# A nanobody at the surface of PNO1

## The starting interface

Our starting design was a nanobody of 126 residues, set against the strands and neighbouring residues of the pre-rRNA-processing protein PNO1.

The target sequence: MALIRLDDLFFETFETKDVRTLHGDNLSRAIGRIVGKDGRTRHAIENASRTRIVVADCKIHILGGFANIRIARDAICSLILGASPGKVYTKLRTIASRQKERF

The starting nanobody: QVQLQESGGGLVMTGGSLRLSCAVSGRTLDDIAVAWFRQAPGKEREFVSGMIAVIDFTYSADSVKDRFTISRDKTKNTVYLQMNSLKPEDTAVYYCAARLNGPVPRPPFSDDMDYWGQGTQVTVSS

This is the structural model for those sequences.
Amino acid sequence: MALIRLDDLFFETFETKDVRTLHGDNLSRAIGRIVGKDGRTRHAIENASRTRIVVADCKIHILGGFANIRIARDAICSLILGASPGKVYTKLRTIASRQKERF
Amino acid sequence: QVQLQESGGGLVMTGGSLRLSCAVSGRTLDDIAVAWFRQAPGKEREFVSGMIAVIDFTYSADSVKDRFTISRDKTKNTVYLQMNSLKPEDTAVYYCAARLNGPVPRPPFSDDMDYWGQGTQVTVSS
């Protein structure tokens, strides 16, 4: 009898500098956009992408399914590149709607 | 590179407890997934318990999940395996292993891990 192996989970770490070189206030603002007030932006990304995200020392750690990590990473990269949280939320809703249609 | 050093093994009676330590150097626990494996004489290495410390994610083999607990101390960059209610079947060399970014298979196999410690012997007597 073969062992059942779950291979649906991935762990990814990247730094903000891997996306865009930022200094001083611009770096602080990018980190602030990713986390949001009281962590709201990070939580919204986690919920929409079904991932767990930790932001620490300009590093982003993501645990989740392969496709879901891509969704979360793309959202975070958009925020680092200057997109507003509202624009990111709209894109996340669109992606979630398309996933439901596929069953 | 990542270096792993196990300690805390020894001889213990059935029903007893031991705590194994895995001291990690070269990388912070935040950047790696750590897993304990064990190898009994004549058997292949098998997964015991693992964690991704930065995210507080843990997972254990069904055979030990009620008796063994994985934990860590970030300030010492060390992962622990608390082994309670030990049985003779738990007798093995216990290895600490680490994996960088990528898949988190459950259970992982030995060839999924990037770095290994040298192992610590646990012997459970009747």

Every structure and binding effect here came from computation, and none was measured. Residues are numbered sequentially along each chain, without an antibody numbering scheme.

The binder's CDR2 laid I52, V54, I55 and F57 on a largely hydrophobic patch around target L9, F11 and L63. CDR3 made backbone hydrogen bonds to target L6, L9 and F11. Salt bridges joined binder D31 to target K59, binder R106 to target D8, and binder D112 to target R5.

Each candidate carried one or two swaps in the binder and was compared with the current lead, the best design up to that point.

## Around the three binding loops

We began in CDR3 with P105G, at a proline that rested against target R5. The bottom line was poorer predicted binding, and the starting design stayed in place. The candidate could not be positioned reliably, so there were no new contacts to read. Glycine has no side chain and frees the backbone, which may have left the loop too loose.

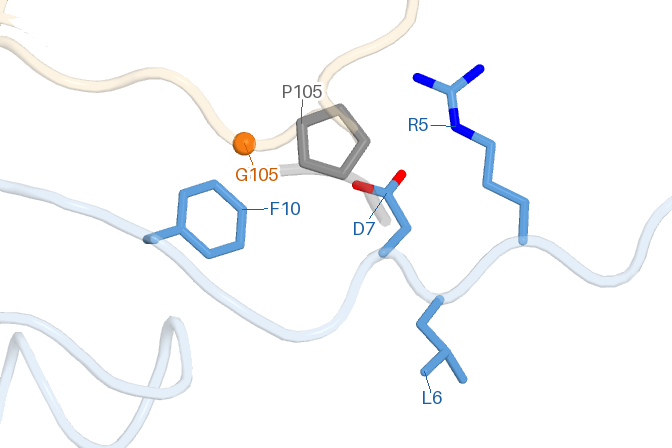
P105G is laid onto the earlier pose, with the old side chain in gray, the new residue in orange, and target R5, L6, D7 and F10 in blue. Here and below, any dashes link polar atoms that lie close in one sampled model; the text counts only contacts that most of the models share.

The next candidate paired P105K with R106W. The proline touched target R5, while the arginine lay against target L6 and L9, bonded to the L6 backbone and formed a salt bridge with D8. This variant was predicted to bind about as strongly as the current lead, and was set aside. In a shifted pose, K105 met target D8 and F10, and W106 lay against target L9 with a backbone bond to it. The backbone bond to target F11 passed from binder G102 to V104. Gains and losses seem to have balanced.

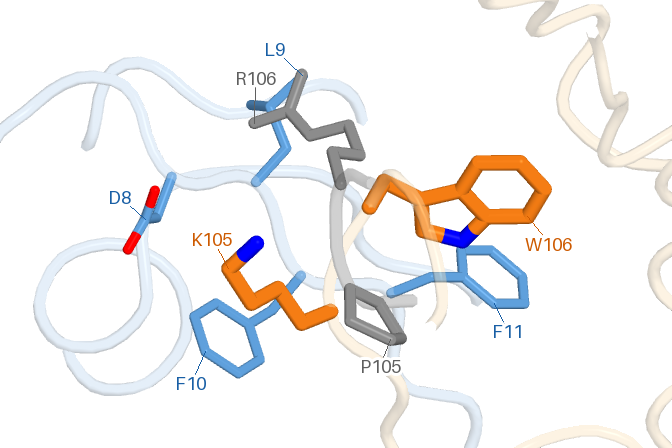
P105K and R106W appear near target D8, L9, F10 and F11, with the old binder laid onto the new pose.

In CDR1, D30T replaced an aspartate that only grazed target F11 and H61. The result was modelled as a looser binder than the current lead and was dropped. No dependable pose emerged, and such faint original contacts did not explain the loss.

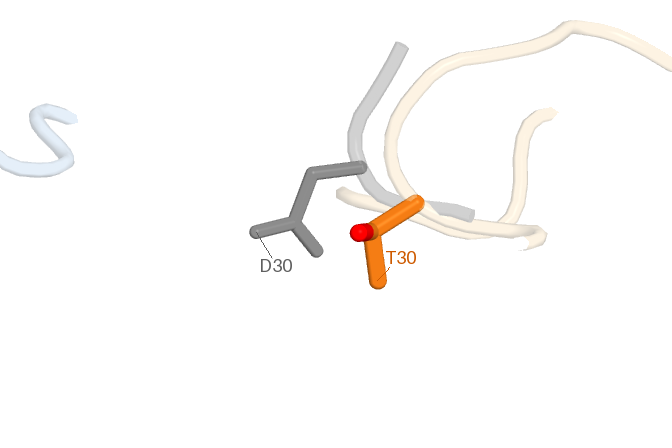
D30T is shown with no target residue close enough to draw.

In CDR2, I55R changed a residue nestled among target F11, R52, H61, I62 and L63, with a backbone hydrogen bond to R52. It was computed to reduce affinity, so isoleucine stayed. The variant's placement was uncertain, but a long, charged side chain probably suited this mostly nonpolar patch badly, especially beside a target arginine.

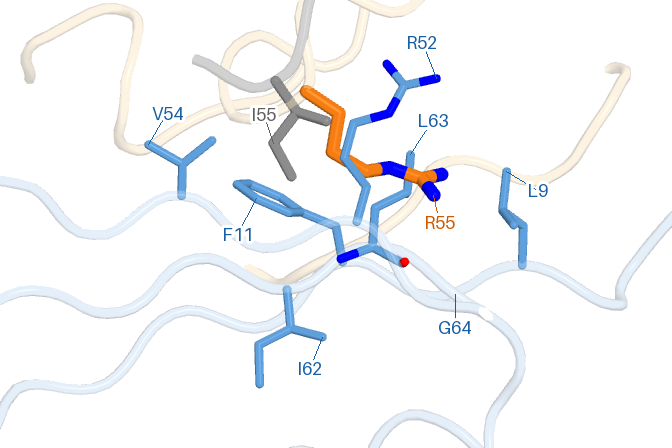
I55R is laid onto the earlier pose among target L9, F11, R52, V54, I62, L63 and G64.

## Along CDR3

F109Y and D112K changed two partners of target R5, the ring that leaned on it and the aspartate that paired with its charge. Together they made a better predicted binder, which became the current lead. Y109 just brushed target D7 and F10, and K112 found no lasting partner. Binder Y59 reached target L6, and binder R106 rearranged its hydrogen bonds to the backbone of target L6 and D7. Meanwhile binder V104 let go of target F11, and P105 of target R5. The R5 salt bridge was evidently dispensable, though neither swap could be credited alone.

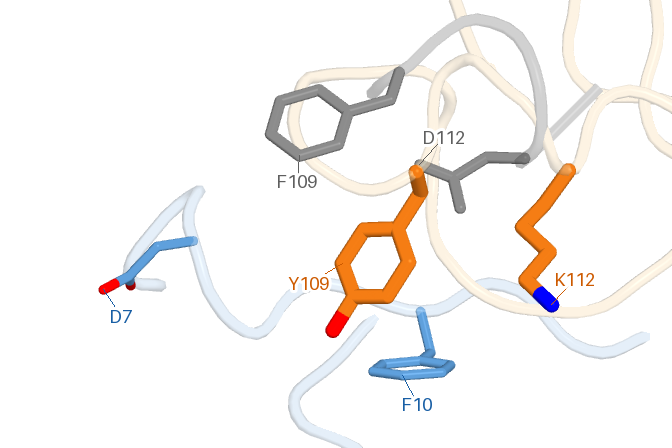
F109Y and D112K appear with target D7 and F10, the old binder laid onto the new pose.

M113Q altered a methionine that had no stable contact with PNO1. The verdict was improved predicted binding, and the swap was carried forward. Glutamine did not engage the target either, but binder D30 gained a backbone hydrogen bond to target H61. The benefit was presumably indirect, perhaps through how the base of CDR3 settled.

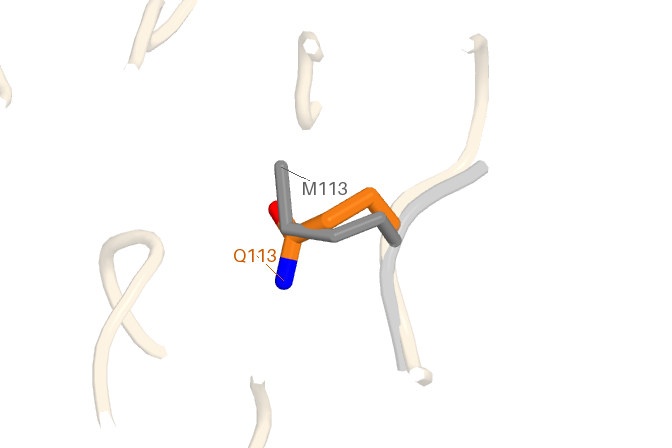
M113Q is shown without target residues, none being near enough.

R99Q changed another residue without a regular target partner, at the other end of CDR3. This candidate was predicted to bind more strongly than the current lead, and replaced it. Q99 also stayed out of contact, but the pose moved. Binder F47, in the framework, met target L6, binder Y59 met target L9, and binder N101 traded its hydrogen bond to target T13 for contact with F11. Binder D30 lost its new bond, and binder V54 left target F11. Removing a bulky, charged residue may have let the loop seat differently.

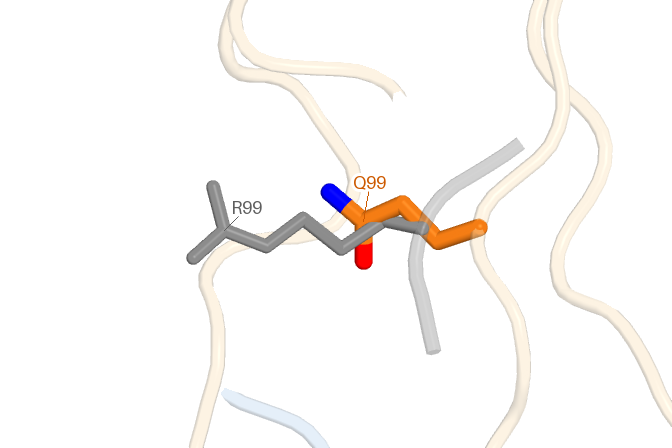
R99Q is shown with no target residue in drawing range.

Then came P105A with Y109F. By now P105 sat against target F10, E12, F66 and I69, while Y109 touched target L6, D7 and L9 and hydrogen-bonded to the D7 backbone. The pair enhanced computed affinity, and both swaps were kept. A105 retained target F10, F66 and I69, the restored F109 touched just target L6, and binder Y59 lost target L9. A methyl group may have fitted that hydrophobic cluster more comfortably than a proline ring, but the two swaps were not separated.

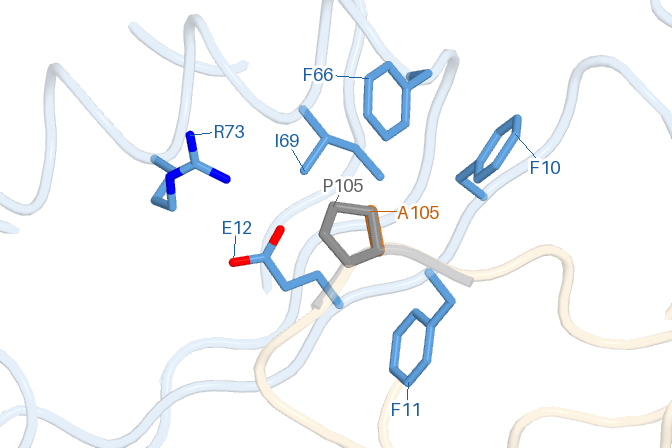
P105A is shown beside target F10, F11, E12, F66, I69 and R73.

F109G removed the ring resting on target L6. Relative to the current lead, it made a far poorer predicted binder and was rejected. Glycine held no contact, and binder F47 also lost target L6. Binder A105 came away from target F10 and F66, although it gained a backbone bond to F11 and binder R106 picked up F10. The ring probably braced the surrounding interface as well as covering the leucine.

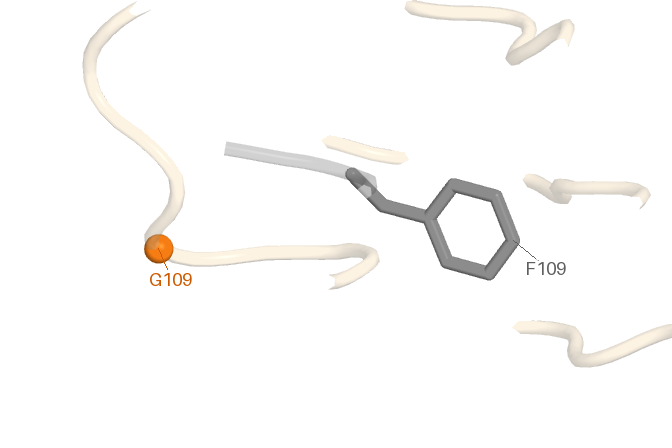
F109G is shown with the old binder laid onto the new pose and no target residue close enough to draw.

## CDR2 and the middle of CDR3

Y59K and G102L changed a tyrosine lying on target L6 and a glycine whose backbone bonded to that of target T13. Predicted binding was essentially unaffected, and the current lead stood. The new lysine still touched L6, and the new leucine kept the T13 bond. Binder P103 and P108 gained target F14 and F11 respectively, while binder I55 lost target L63. A bond made through the backbone can survive a new side chain, which likely explained the tolerance at 102.

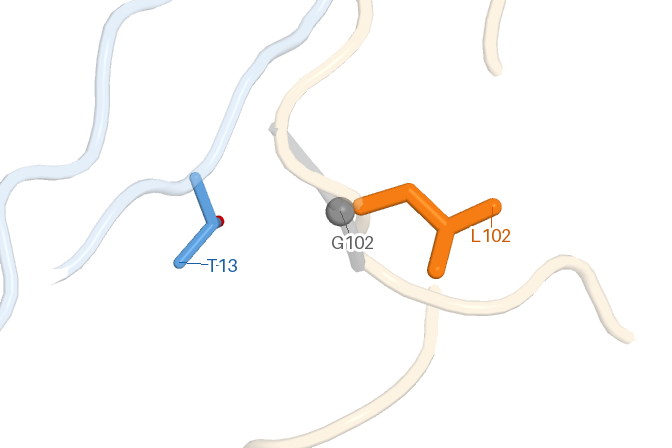
G102L is shown next to target T13.

V54L came with P103R. Binder V54 rested on target H61, and P103 skimmed target E12, T13 and F14. The resulting nanobody was modelled as a much looser binder, and neither swap was kept. L54 still touched H61, and R103 even gained a backbone bond to target T13 and a salt bridge to D18. Binder P108 also reached target F11. However, binder D31 lost its salt bridge to target K59, and binder I55 and A105 lost their packing against target R52 and I69. Either the added bulk or the loss of proline's stiffness could have disturbed the wider fit.

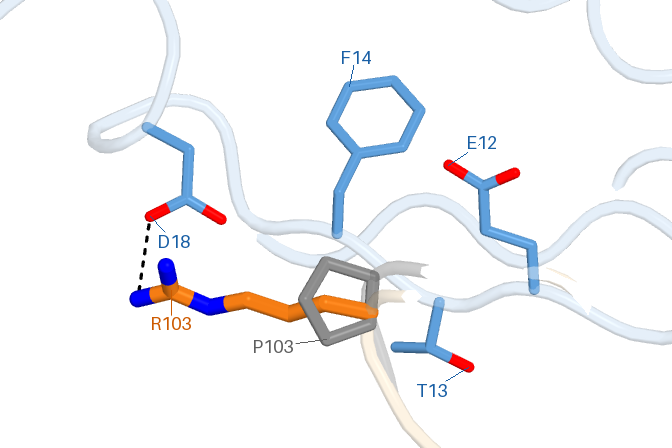
P103R is shown with target E12, T13, F14 and D18.

Y59F took the hydroxyl off the binder tyrosine that lay on target L6. The change was computed to be about neutral for affinity and was not adopted. Phenylalanine kept L6 and added target I4, suggesting that the hydroxyl contributed little.

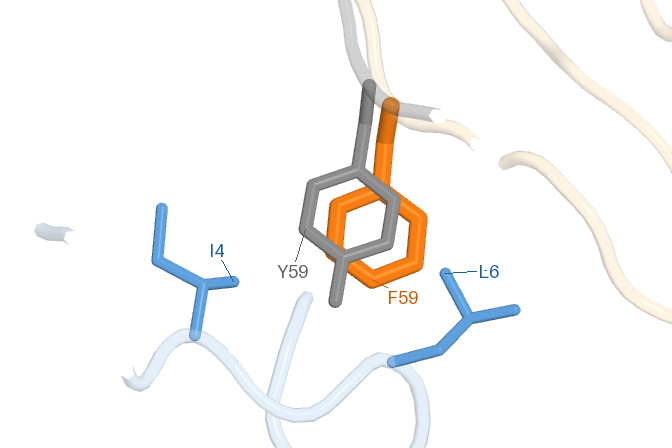
Y59F is shown against target I4 and L6.

D56N changed an aspartate with a backbone hydrogen bond to target R52. It gave a predicted binder roughly equivalent to the current lead, which stayed. Asparagine made the same bond, so the negative charge appeared unnecessary.

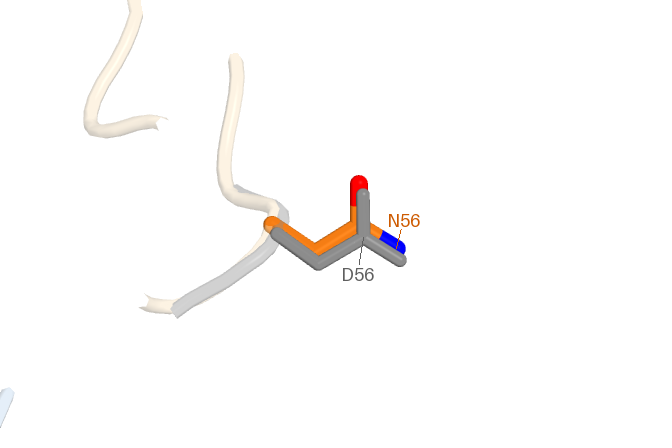
D56N is shown with no target residue near enough to include.

I52Y and P103E replaced the binder isoleucine on target F11 and the proline lightly touching target E12, T13 and F14. The bottom line was far poorer predicted binding, and both were discarded. Y52 still met F11. E103 bonded to the T13 backbone and touched F14, but brought its charge near target D18, while binder P108 moved from target F10 to L6. Repulsion may have contributed, yet candidates with either charge at 103 had now fared badly. Losing proline was a plausible common cause, as was the larger CDR2 side chain in each.

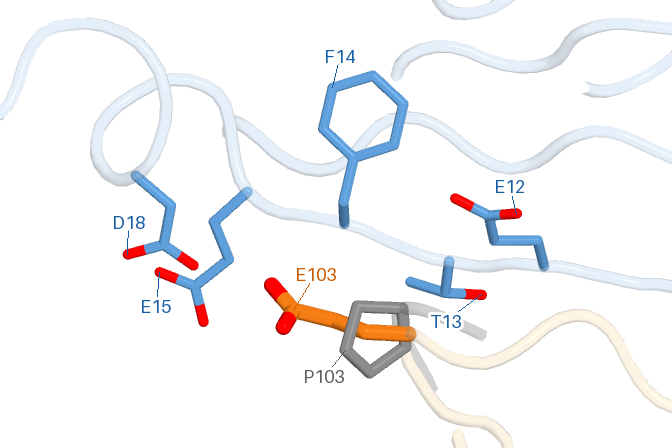
P103E is shown with target E12, T13, F14, E15 and D18.

I52N changed that same isoleucine on target F11, this time alone. The variant was predicted to bind far less strongly than the current lead and was dropped. It yielded no trustworthy pose. Most likely a polar amide could not replace hydrocarbon against the phenylalanine ring.

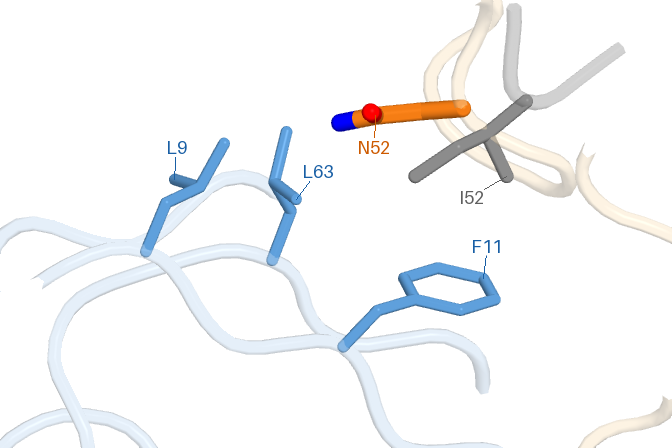
I52N is laid onto the earlier pose near target L9, F11 and L63.

D56A and G102D altered two residues with backbone hydrogen bonds, to target R52 and T13 respectively. The result was modelled as about as tight a binder as the current lead, and was not carried forward. Both bonds survived, while binder I55 gained target I62 and binder N101 lost target F11. Again, the backbone seemed to matter more than the side chain at these positions.

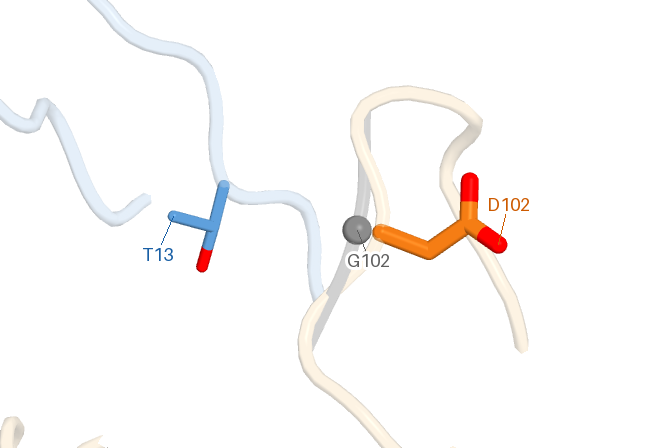
G102D is shown beside target T13.

I55V shortened the binder side chain that touched target F11, R52, V54, H61 and L63. The swap was roughly neutral for predicted affinity, so isoleucine remained. Valine kept target F11 and V54, along with the backbone hydrogen bond to R52. Unlike arginine, it preserved a branched, nonpolar shape, which was apparently enough.

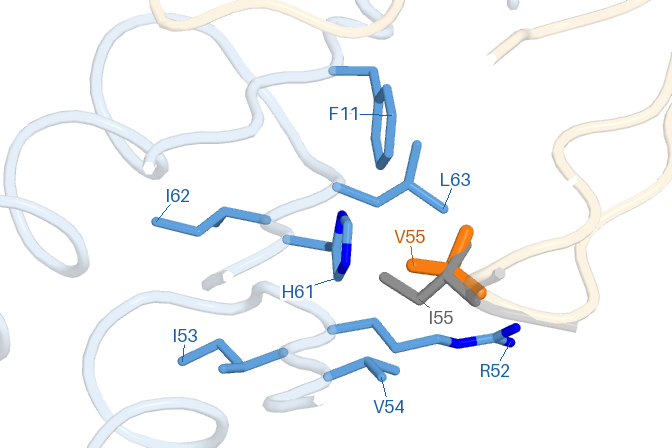
I55V is shown among target F11, R52, I53, V54, H61, I62 and L63.

## The interface as a whole

The best design overall was the one reached with P105A and Y109F. It differed from the start by R99Q, P105A, D112K and M113Q, and was predicted to bind far better, with a confidently modelled interface.

Its sequence: QVQLQESGGGLVMTGGSLRLSCAVSGRTLDDIAVAWFRQAPGKEREFVSGMIAVIDFTYSADSVKDRFTISRDKTKNTVYLQMNSLKPEDTAVYYCAAQLNGPVARPPFSDKQDYWGQGTQVTVSS

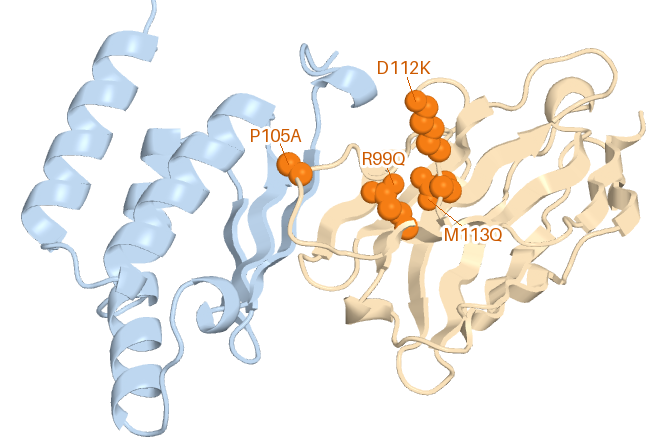
The whole final complex shows the target in pale blue, the binder in pale orange, and the side chains that differ from the start as orange spheres.

So what did PNO1 want from a binder? The predictions favored hydrophobic cover for its strands, with isoleucine at binder 52 and isoleucine or valine at 55 on target F11. Beside them, binder F57 covered target L9 and L63, and binder D31 paired with target K59, though neither was varied.

In CDR3, they favored backbone pairing from binder 102 and 106 to target T13 and F11, and a small nonpolar residue at 105 facing target F10, F66 and I69. They also favored an aromatic ring at 109, which joined binder F47 and Y59 around target L6. Away from the contact surface, glutamine at 99 and 113 helped, probably indirectly. Binder positions 56, 59 and 102 tolerated the swaps tried.

The predictions argued against asparagine at binder 52, arginine at 55, glycine at 105 or 109, and threonine at 30. They also disfavored exchanging P103 for a charged residue while enlarging a CDR2 side chain, even when that offered a new salt bridge.